# Reshaping a two-helix binding surface, one substitution at a time

The target is a lipocalin-like domain-containing protein from Flammeovirgaceae.

Target sequence: MKNFIATISLLVFIYFLNGCNPQGKSGDENVQVASMSEGKDLQHVAGTWKLTKYKYGTDSIYSDWPDDLMTKIKLITDSHFTWVSYDNKNVIGSGGGTYAFDGANYTEHIHFFEDEEVDLTGTSASFQIRFDGNTLYQSGYTKEYELDPESLEYVLKDSTWLEEIWERI

Starting binder, 77 residues: MTKEEKIEAVRERFEKEIAETEDKEEKRFLEHAKDVFVFKLEEADENITQEEVDDIAGPESPSYQLFRELFEIHRYR

Modelled complex:
Amino acid sequence: MKNFIATISLLVFIYFLNGCNPQGKSGDENVQVASMSEGKDLQHVAGTWKLTKYKYGTDSIYSDWPDDLMTKIKLITDSHFTWVSYDNKNVIGSGGGTYAFDGANYTEHIHFFEDEEVDLTGTSASFQIRFDGNTLYQSGYTKEYELDPESLEYVLKDSTWLEEIWERI
Amino acid sequence: MTKEEKIEAVRERFEKEIAETEDKEEKRFLEHAKDVFVFKLEEADENITQEEVDDIAGPESPSYQLFRELFEIHRYR
Repeated sequence: MKNFIATISLLVFIYFLNGCNPQGKSGDENVQVASMSEGKDLQHVAGTWKLTKYKYGTDSIYSDWPDDLMTKIKLITDSHFTWVSYDNKNVIGSGGGTYAFDGANYTEHIHFFEDEEVDLTGTSASFQIRFDGNTLYQSGYTKEYELDPESLEYVLKDSTWLEEIWERI
Repeated sequence: MTKEEKIEAVRERFEKEIAETEDKEEKRFLEHAKDVFVFKLEEADENITQEEVDDIAGPESPSYQLFRELFEIHRYR
């Protein structure tokens, strides 16, 4: 019943209270903006989005997403999403599936998710989103699952608040 | 120590951390971290000091601690 790993990781992040991380800008200077009117009636959520800032846990200010450690983009079509995280050499991870969006609640139905220990396929993740022009604000909980040895199903173990700012590219 | 010797010490530290980690996904992330931090050190000046190495890639460096946070966010989304 003891989960020592998660507790230790959370305490380390307190040391970054000032938000003075040196790499906060998107390292990708791609100015391509997807045209939402070309050939499709598109929801505003559709597009190619780059993660630029975040707040995690009890952080009170946004930190720049450190592109030199990990760049993350999300491609959203009329019906599907996929995200990929990568560095200057390799893909770090990816996930995708279908989504539902009602103008505020954005729910991803996960069809694939790269994790060697935890299989999130068949689960859903829900977020609140809003737009300001080409900026998307997303908020919700990250969720840690663990395998219940009795039921042989993954059950929610913990959650942490996350706010993200994405820019259309 | 030469820059190359300092980089090798960083690589060895990561390899030890990876070997001591049981979670396969965490191991995979640590392999990526090793590559990222070695790359950052390879770009540094040949006369890089140990203090500069520690600031870039040390276990208490802001960038390493930030990478650990990114693992949490990435994995449990």

Nothing here was measured: the structures are models, and each effect on binding is a computed judgment, drawn from how a structure prediction model rated the interface.

## His74 on helix 4 and Val36 on helix 2

The first design changed His74 to Arg, on the binder's helix 4. With this substitution, contact with the target was predicted to weaken greatly. His74 had packed against the target's Met70, Trp83 and Gly93 and hydrogen-bonded to Ser85. The model gave no trustworthy placement for Arg74, so the contacts cannot explain the drop; perhaps the longer, charged side chain fitted poorly where a compact ring had sat. The starting sequence remained the working design.

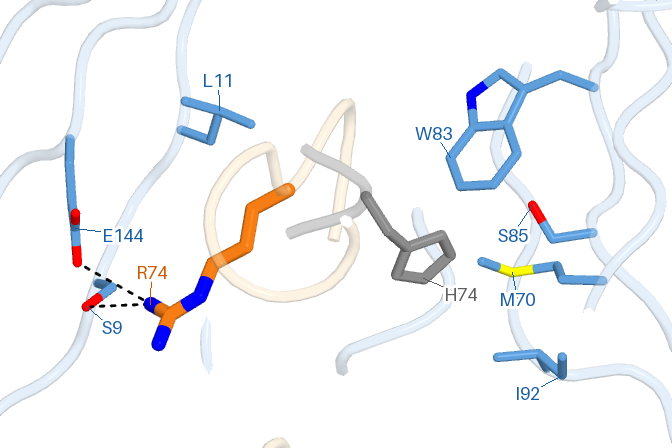
His74 to Arg, with the old side chain in gray, the new one in orange and target residues including Met70, Trp83 and Ser85 in blue. Each close-up shows one of several predicted models, with close polar atoms joined by dashes; the text goes by what most predictions agree on, which may be fewer bonds.

The next design combined Val36 to Lys, midway along helix 2, with Ser61 to Ala, in a loop. Applied to this binder, the pair was predicted to be detrimental to binding. Val36 had packed on the target's Leu69 and Asp87. Lys36 kept Leu69 and hydrogen-bonded to the backbone of Asp68, but lost Asp87, while the binder's Phe39 lost its packing on Asn88. Residue 61 had no steady target contact either way. A charged chain probably suited this greasy contact less well than Val. The working design did not change.

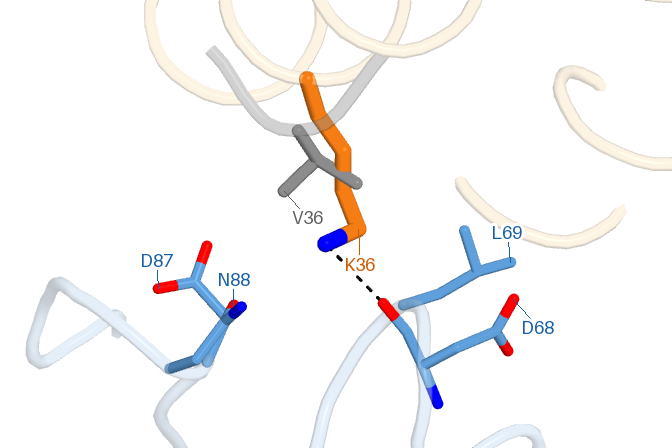
Val36 to Lys, beside target residues Asp68, Leu69, Asp87 and Asn88.

## The acidic loop, Ile92 and the Tyr56 strand

Lys24 to Arg, on helix 2, was then paired with Phe71 to Trp, on helix 4. This variant's engagement with the target was predicted to intensify. Lys24 had packed on the target's Glu116 and Glu117; Arg24 packed on Glu117 and formed a salt bridge with it. Trp71 packed on Ile92, where Phe71 had made no steady contact. The binder also shifted, and its Asp35 gained a hydrogen bond to Asn90. Added charge pairing and aromatic surface may both have helped, but the two were not separated. Arg24 and Trp71 joined the working design.

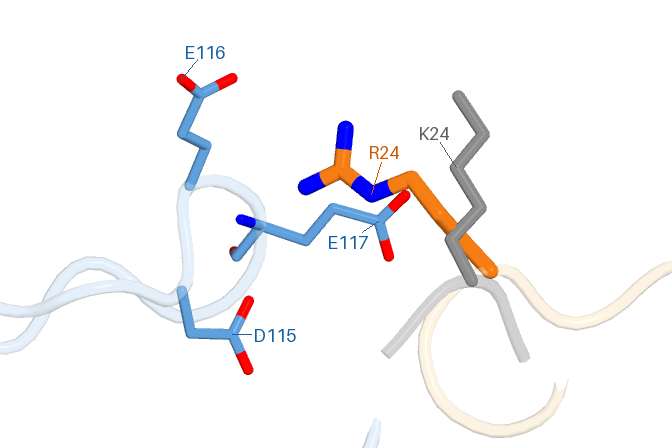
Lys24 to Arg, near the target's Asp115, Glu116 and Glu117.

Phe39 to Arg, on helix 2, came next, together with Tyr76 to Thr, in the C-terminal loop. Contact with the target was expected to weaken greatly. Phe39 had packed on the target's Asn88 and Tyr76 on Lys143. Neither new side chain could be placed with confidence, so the contacts leave the result unexplained. Both changes gave up an aromatic ring, a plausible cost, though which mattered more is unknown. The working design kept Phe39 and Tyr76.

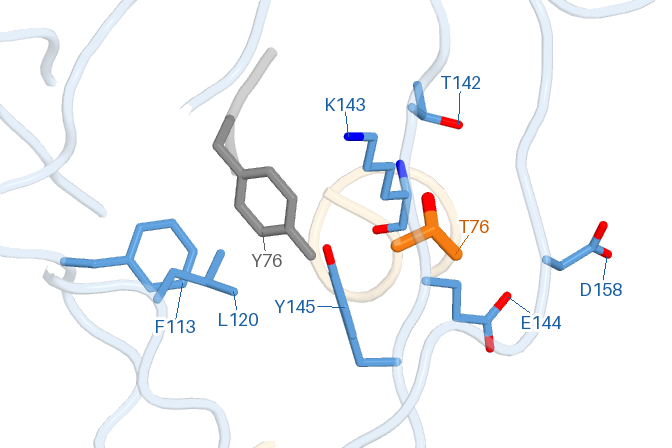
Tyr76 to Thr, laid onto the earlier design's pose, near target residues Phe113, Lys143 and Glu144.

Ile73 to Met, on helix 4, was tried alone, and was predicted to be beneficial for binding the target. Ile73 had packed on the target's Tyr54, Tyr56, Trp65 and Leu162, whereas Met73 packed only on Tyr56. The gains lay elsewhere: the binder shifted, and its His74 hydrogen-bonded to Tyr56 and Lys72, although Glu69 lost its hydrogen bond to Tyr54. The slimmer, more flexible Met may have let the helix settle differently. Met73 was carried forward.

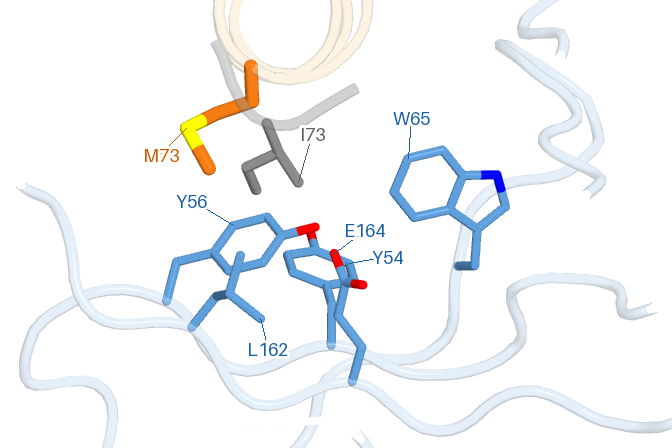
Ile73 to Met, among target residues Tyr54, Tyr56, Trp65 and Leu162.

The following design returned Met73 to Ile and changed Tyr76 to Gly. Its engagement with the target was predicted to fade sharply. In the working design, Met73 packed on the target's Tyr56, and Tyr76 on Phe113 and Val118. The model could not settle either new residue. Gly has no side chain with which to replace Tyr76's packing, which may account for part of the predicted loss, but the pair cannot be divided. Met73 and Tyr76 stayed.

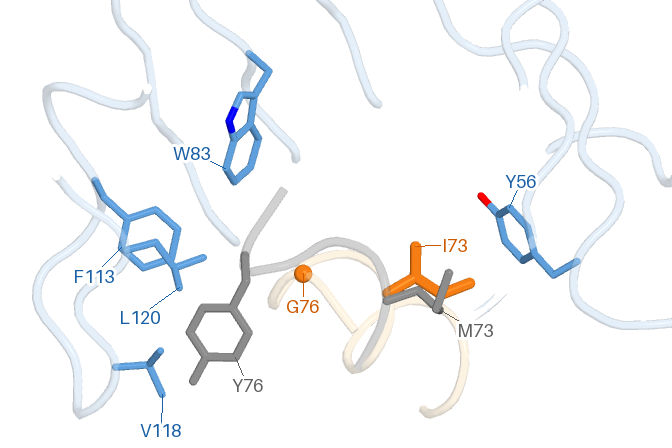
Tyr76 to Gly and Met73 to Ile, laid onto the earlier design's pose, near the target's Tyr56, Phe113 and Val118.

## The middle of helix 2 and the start of helix 4

Phe39 to Tyr was joined by Ser63 to Asn, near the start of helix 4. Contact with the target was predicted to weaken. Tyr39 packed on the target's Asn88 just as Phe39 had, and Asn63 packed on Leu69, which Ser63 had hardly reached. Meanwhile, the binder's His74 lost its hydrogen bond to Tyr56 and its packing on Met70, and Leu70 lost Tyr54. Those losses may have outweighed the new contacts. Neither substitution was kept.

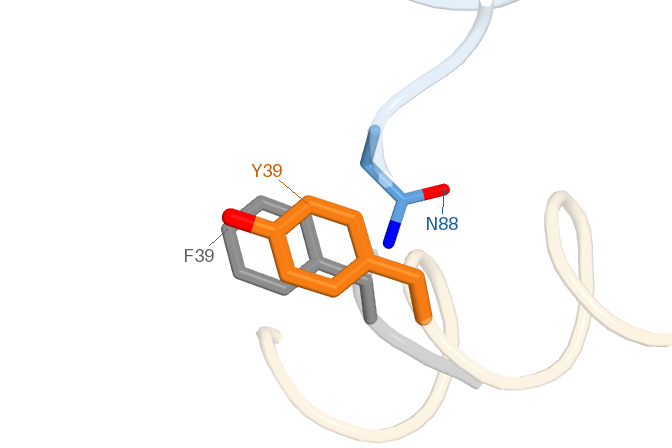
Phe39 to Tyr, beside the target's Asn88.

Phe39 to Tyr appeared again, now with Arg28 to Lys on the same helix. The pair was predicted to be detrimental to binding the target. Arg28 had hydrogen-bonded to the backbone of the target's Ile92; Lys28 lost that bond and came only marginally near Glu114 and Asp115. Tyr39 again kept the Asn88 packing. Lys keeps the positive charge but has fewer hydrogen-bonding groups than Arg, a likely handicap here. The working design retained Arg28 and Phe39.

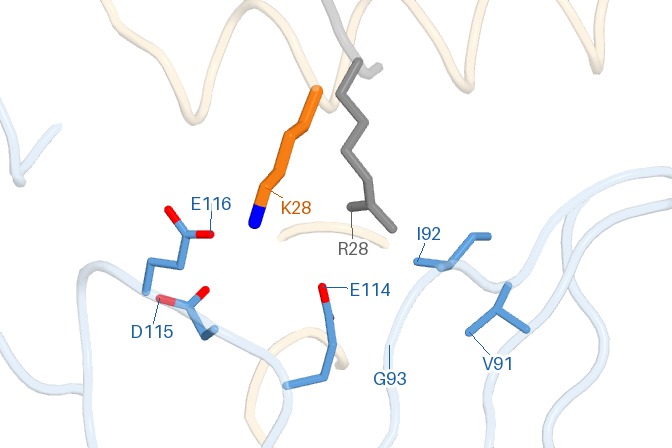
Arg28 to Lys, near target residues Val91, Ile92, Glu114 and Asp115.

Ser63 to Asp and Leu66 to Ile, both on helix 4, formed the next design. Its engagement with the target was predicted to fade greatly. Asp63 sat close to the target's Asp68, and this meeting of like charges is a plausible penalty. Ile66 still packed on Pro66 and Leu69, as Leu66 had. Elsewhere, the binder's His74 lost Met70 and Tyr76 lost Val118. The two effects were not separated, and the working design stood.

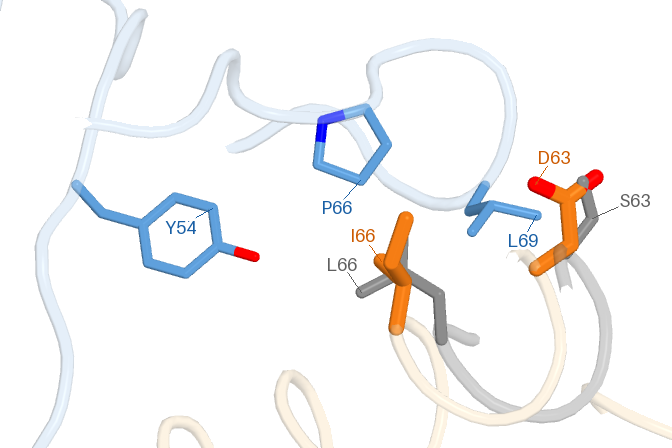
Leu66 to Ile and Ser63 to Asp, near the target's Tyr54, Pro66 and Leu69.

Phe39 to Val was then combined with Arg75 to Glu, in the C-terminal loop. Contact with the target was predicted to weaken greatly. Phe39 had packed on the target's Asn88, while Arg75 had only marginal contact with Trp83, Ile92 and Gly93. Neither replacement had a dependable position in the model. A negative charge at 75, near the target's acidic loop, may have been unfavorable, but Val39 could also have contributed. Both original residues remained.

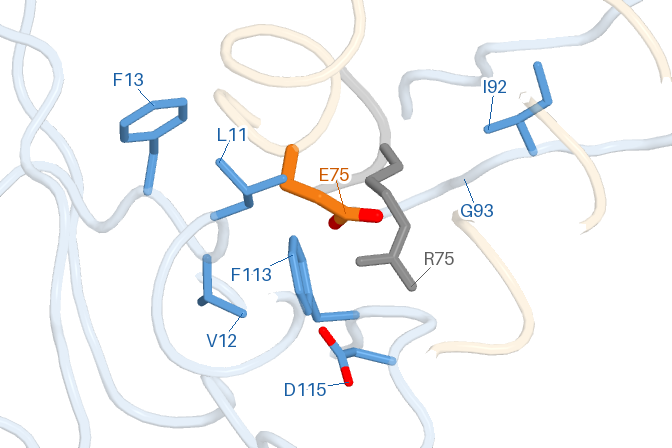
Arg75 to Glu, near target residues Ile92, Gly93, Phe113 and Asp115.

## The outer side of helix 4 and the C-terminal loop

Tyr64 to Phe and Glu72 to Ser, both on helix 4, were predicted to be beneficial for binding the target. Neither position had a steady target contact before or after. The changes appeared elsewhere: the binder's Arg24 added a salt bridge with Asp115, and Arg75 hydrogen-bonded to the backbone of Ile92 and packed on it. The contacts do not show how the substitutions led to this, or which mattered. Phe64 and Ser72 entered the working design.

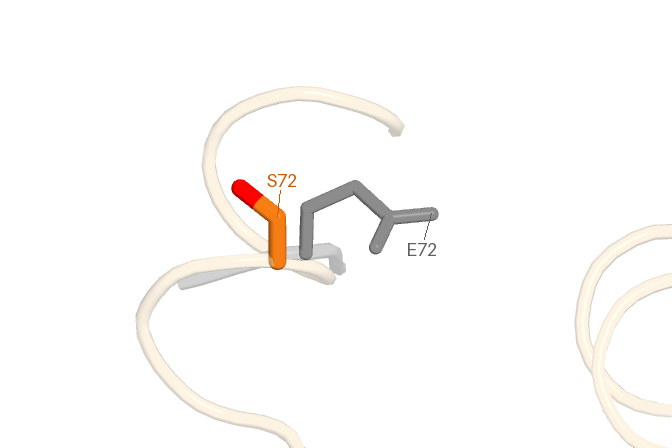
Glu72 to Ser, with no target residue close enough to be drawn.

Phe67 to Leu, on helix 4, was paired with Tyr76 to His. The variant's engagement with the target was predicted to fade greatly. Phe67 had packed on the target's Leu69, Met70 and Ile92; Leu67 kept only Leu69. His76 kept Phe113 and Val118, lost Leu120, and gained contacts with Tyr145, including a hydrogen bond to its backbone. Arg24 also lost its salt bridge with Asp115. The smaller Leu probably left greasy surface uncovered, though His76 may share the blame. Phe67 and Tyr76 stayed.

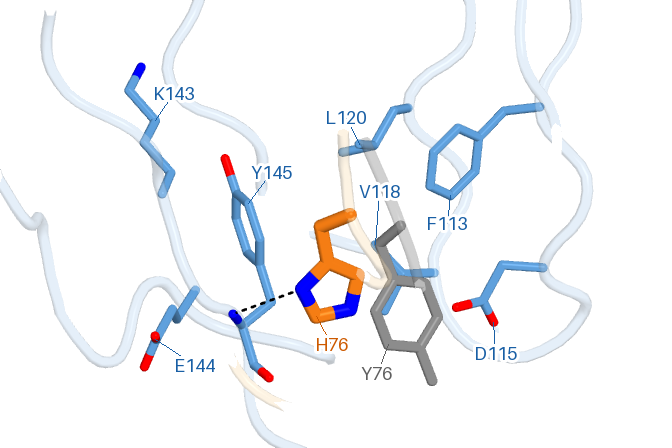
Tyr76 to His, near the target's Phe113, Val118, Leu120 and Tyr145.

## Helix 2 at the acidic loop, helix 4 at the strands

Glu25 to Arg and Arg28 to Tyr changed two neighbors on helix 2. Contact with the target was predicted to weaken. Arg25 formed a salt bridge with the target's Asp115, which Glu25 had faced with like charge. Tyr28, however, kept only the hydrogen bond to Val91's backbone, losing the one to Ile92 and the salt bridge with Glu114. Arg24 also lost its bridge to Asp115. Charge gained at 25 was probably offset by charge pairing lost nearby. Neither substitution was adopted.

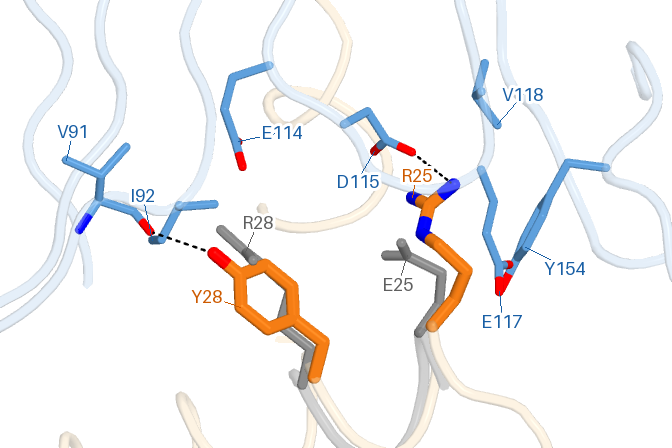
Glu25 to Arg and Arg28 to Tyr, near the target's Val91, Ile92, Glu114 and Asp115.

Leu70 to Trp and Met73 to Tyr enlarged two helix 4 side chains. Together they were predicted to be strongly detrimental to binding the target. Leu70 had packed on the target's Tyr54, Trp65, Pro66 and Met70; Trp70 kept only Trp65 and Met70. Tyr73 kept Tyr56 and gained Leu162 and a hydrogen bond to Glu164. The binder shifted, and Arg24 lost its bridge to Asp115. The added bulk may have forced that movement. Leu70 and Met73 were retained.

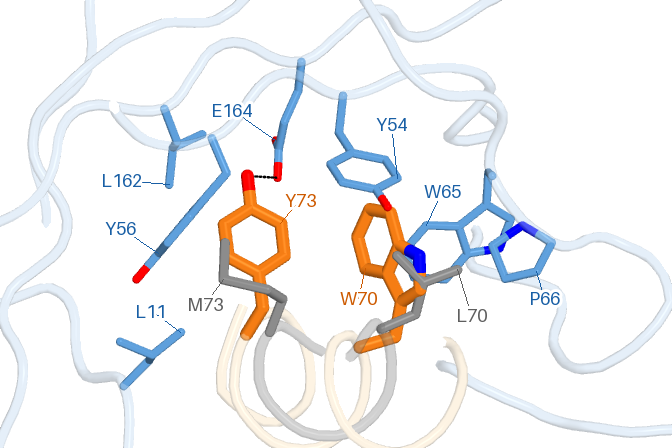
Met73 to Tyr and Leu70 to Trp, among the target's Tyr54, Tyr56, Trp65 and Glu164.

Trp71 to Gln was tested alone, and the variant's engagement with the target was predicted to fade greatly. Both side chains packed on the target's Ile92, but Gln is smaller and polar, so it probably made a poorer greasy contact. Elsewhere, the binder's His32 lost its hydrogen bond to Asp87, and His74 lost its packing on Met70. Trp71 stayed in the working design.

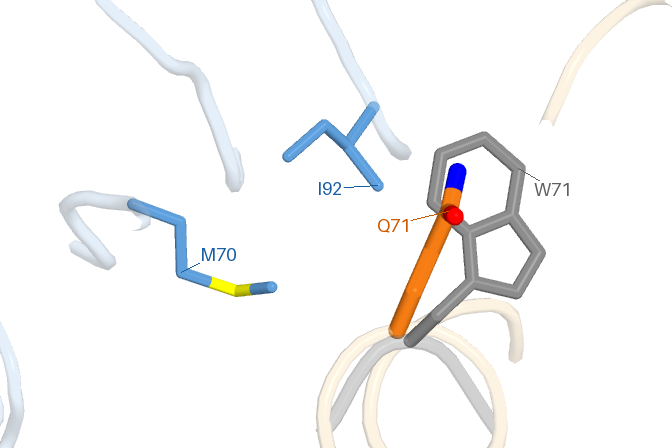
Trp71 to Gln, beside the target's Met70 and Ile92.

Arg75 to Phe was also tested alone. Contact with the target was predicted to weaken greatly. Arg75 had formed salt bridges with the target's Glu114 and Asp115, and had packed on Ile92 and hydrogen-bonded to its backbone. Phe75 packed on Ile92 and Gly93 but, being uncharged, could not replace the salt bridges. The binder shifted, and Arg24 lost its salt bridges too. Arg75 was kept.

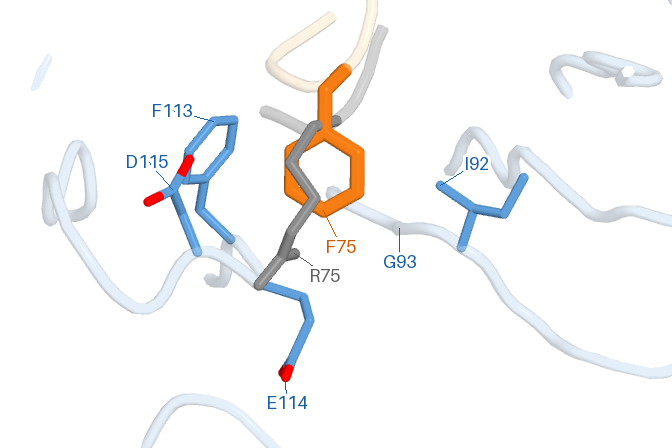
Arg75 to Phe, near the target's Ile92, Gly93, Glu114 and Asp115.

## The overall best design

The best design was therefore the working design carrying Arg24, Phe64, Trp71, Ser72 and Met73. It was predicted to bind far more strongly than the start.

Final binder: MTKEEKIEAVRERFEKEIAETEDREEKRFLEHAKDVFVFKLEEADENITQEEVDDIAGPESPSFQLFRELWSMHRYR

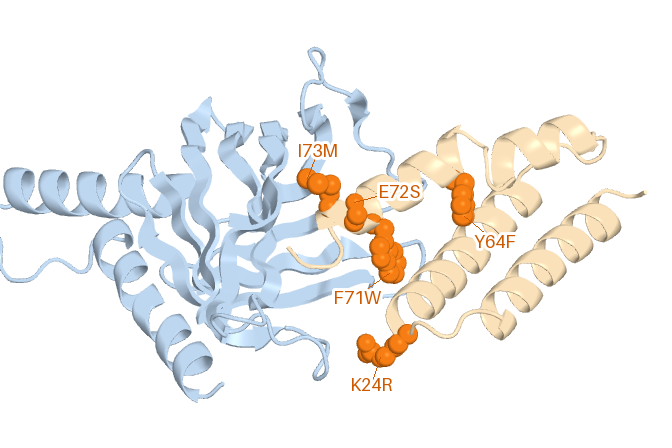
The whole final complex, with the target in pale blue, the binder in pale orange and the side chains that differ from the start as orange spheres.

## What this target wants from a binder

The predictions favor positive charge facing the target's acidic loop, Glu114 to Glu117. Arg75 has the clearest support, since Phe alone was predicted to be much worse. Arg24 and Arg28 fit the same pattern, but their substitutions were tested only in pairs.

On helix 4, the predictions favor Trp71 over Gln against Ile92, Met73 over Ile near Tyr56, and His74 over Arg; each comparison was made alone. Leu70 and Phe67 supply greasy packing around Leu69, Met70 and Trp65, and their replacements fared poorly, though always with a partner. Tyr76 also appears worth keeping: Thr, Gly and His all accompanied large predicted losses, again in pairs.

On helix 2, a compact greasy residue at 36 and Phe at 39 look safest, with the same caution. The predictions advise against acidic side chains near Asp68 or the acidic loop, and against assuming that a new contact means a better binder: several variants gained contacts and were still predicted to be worse.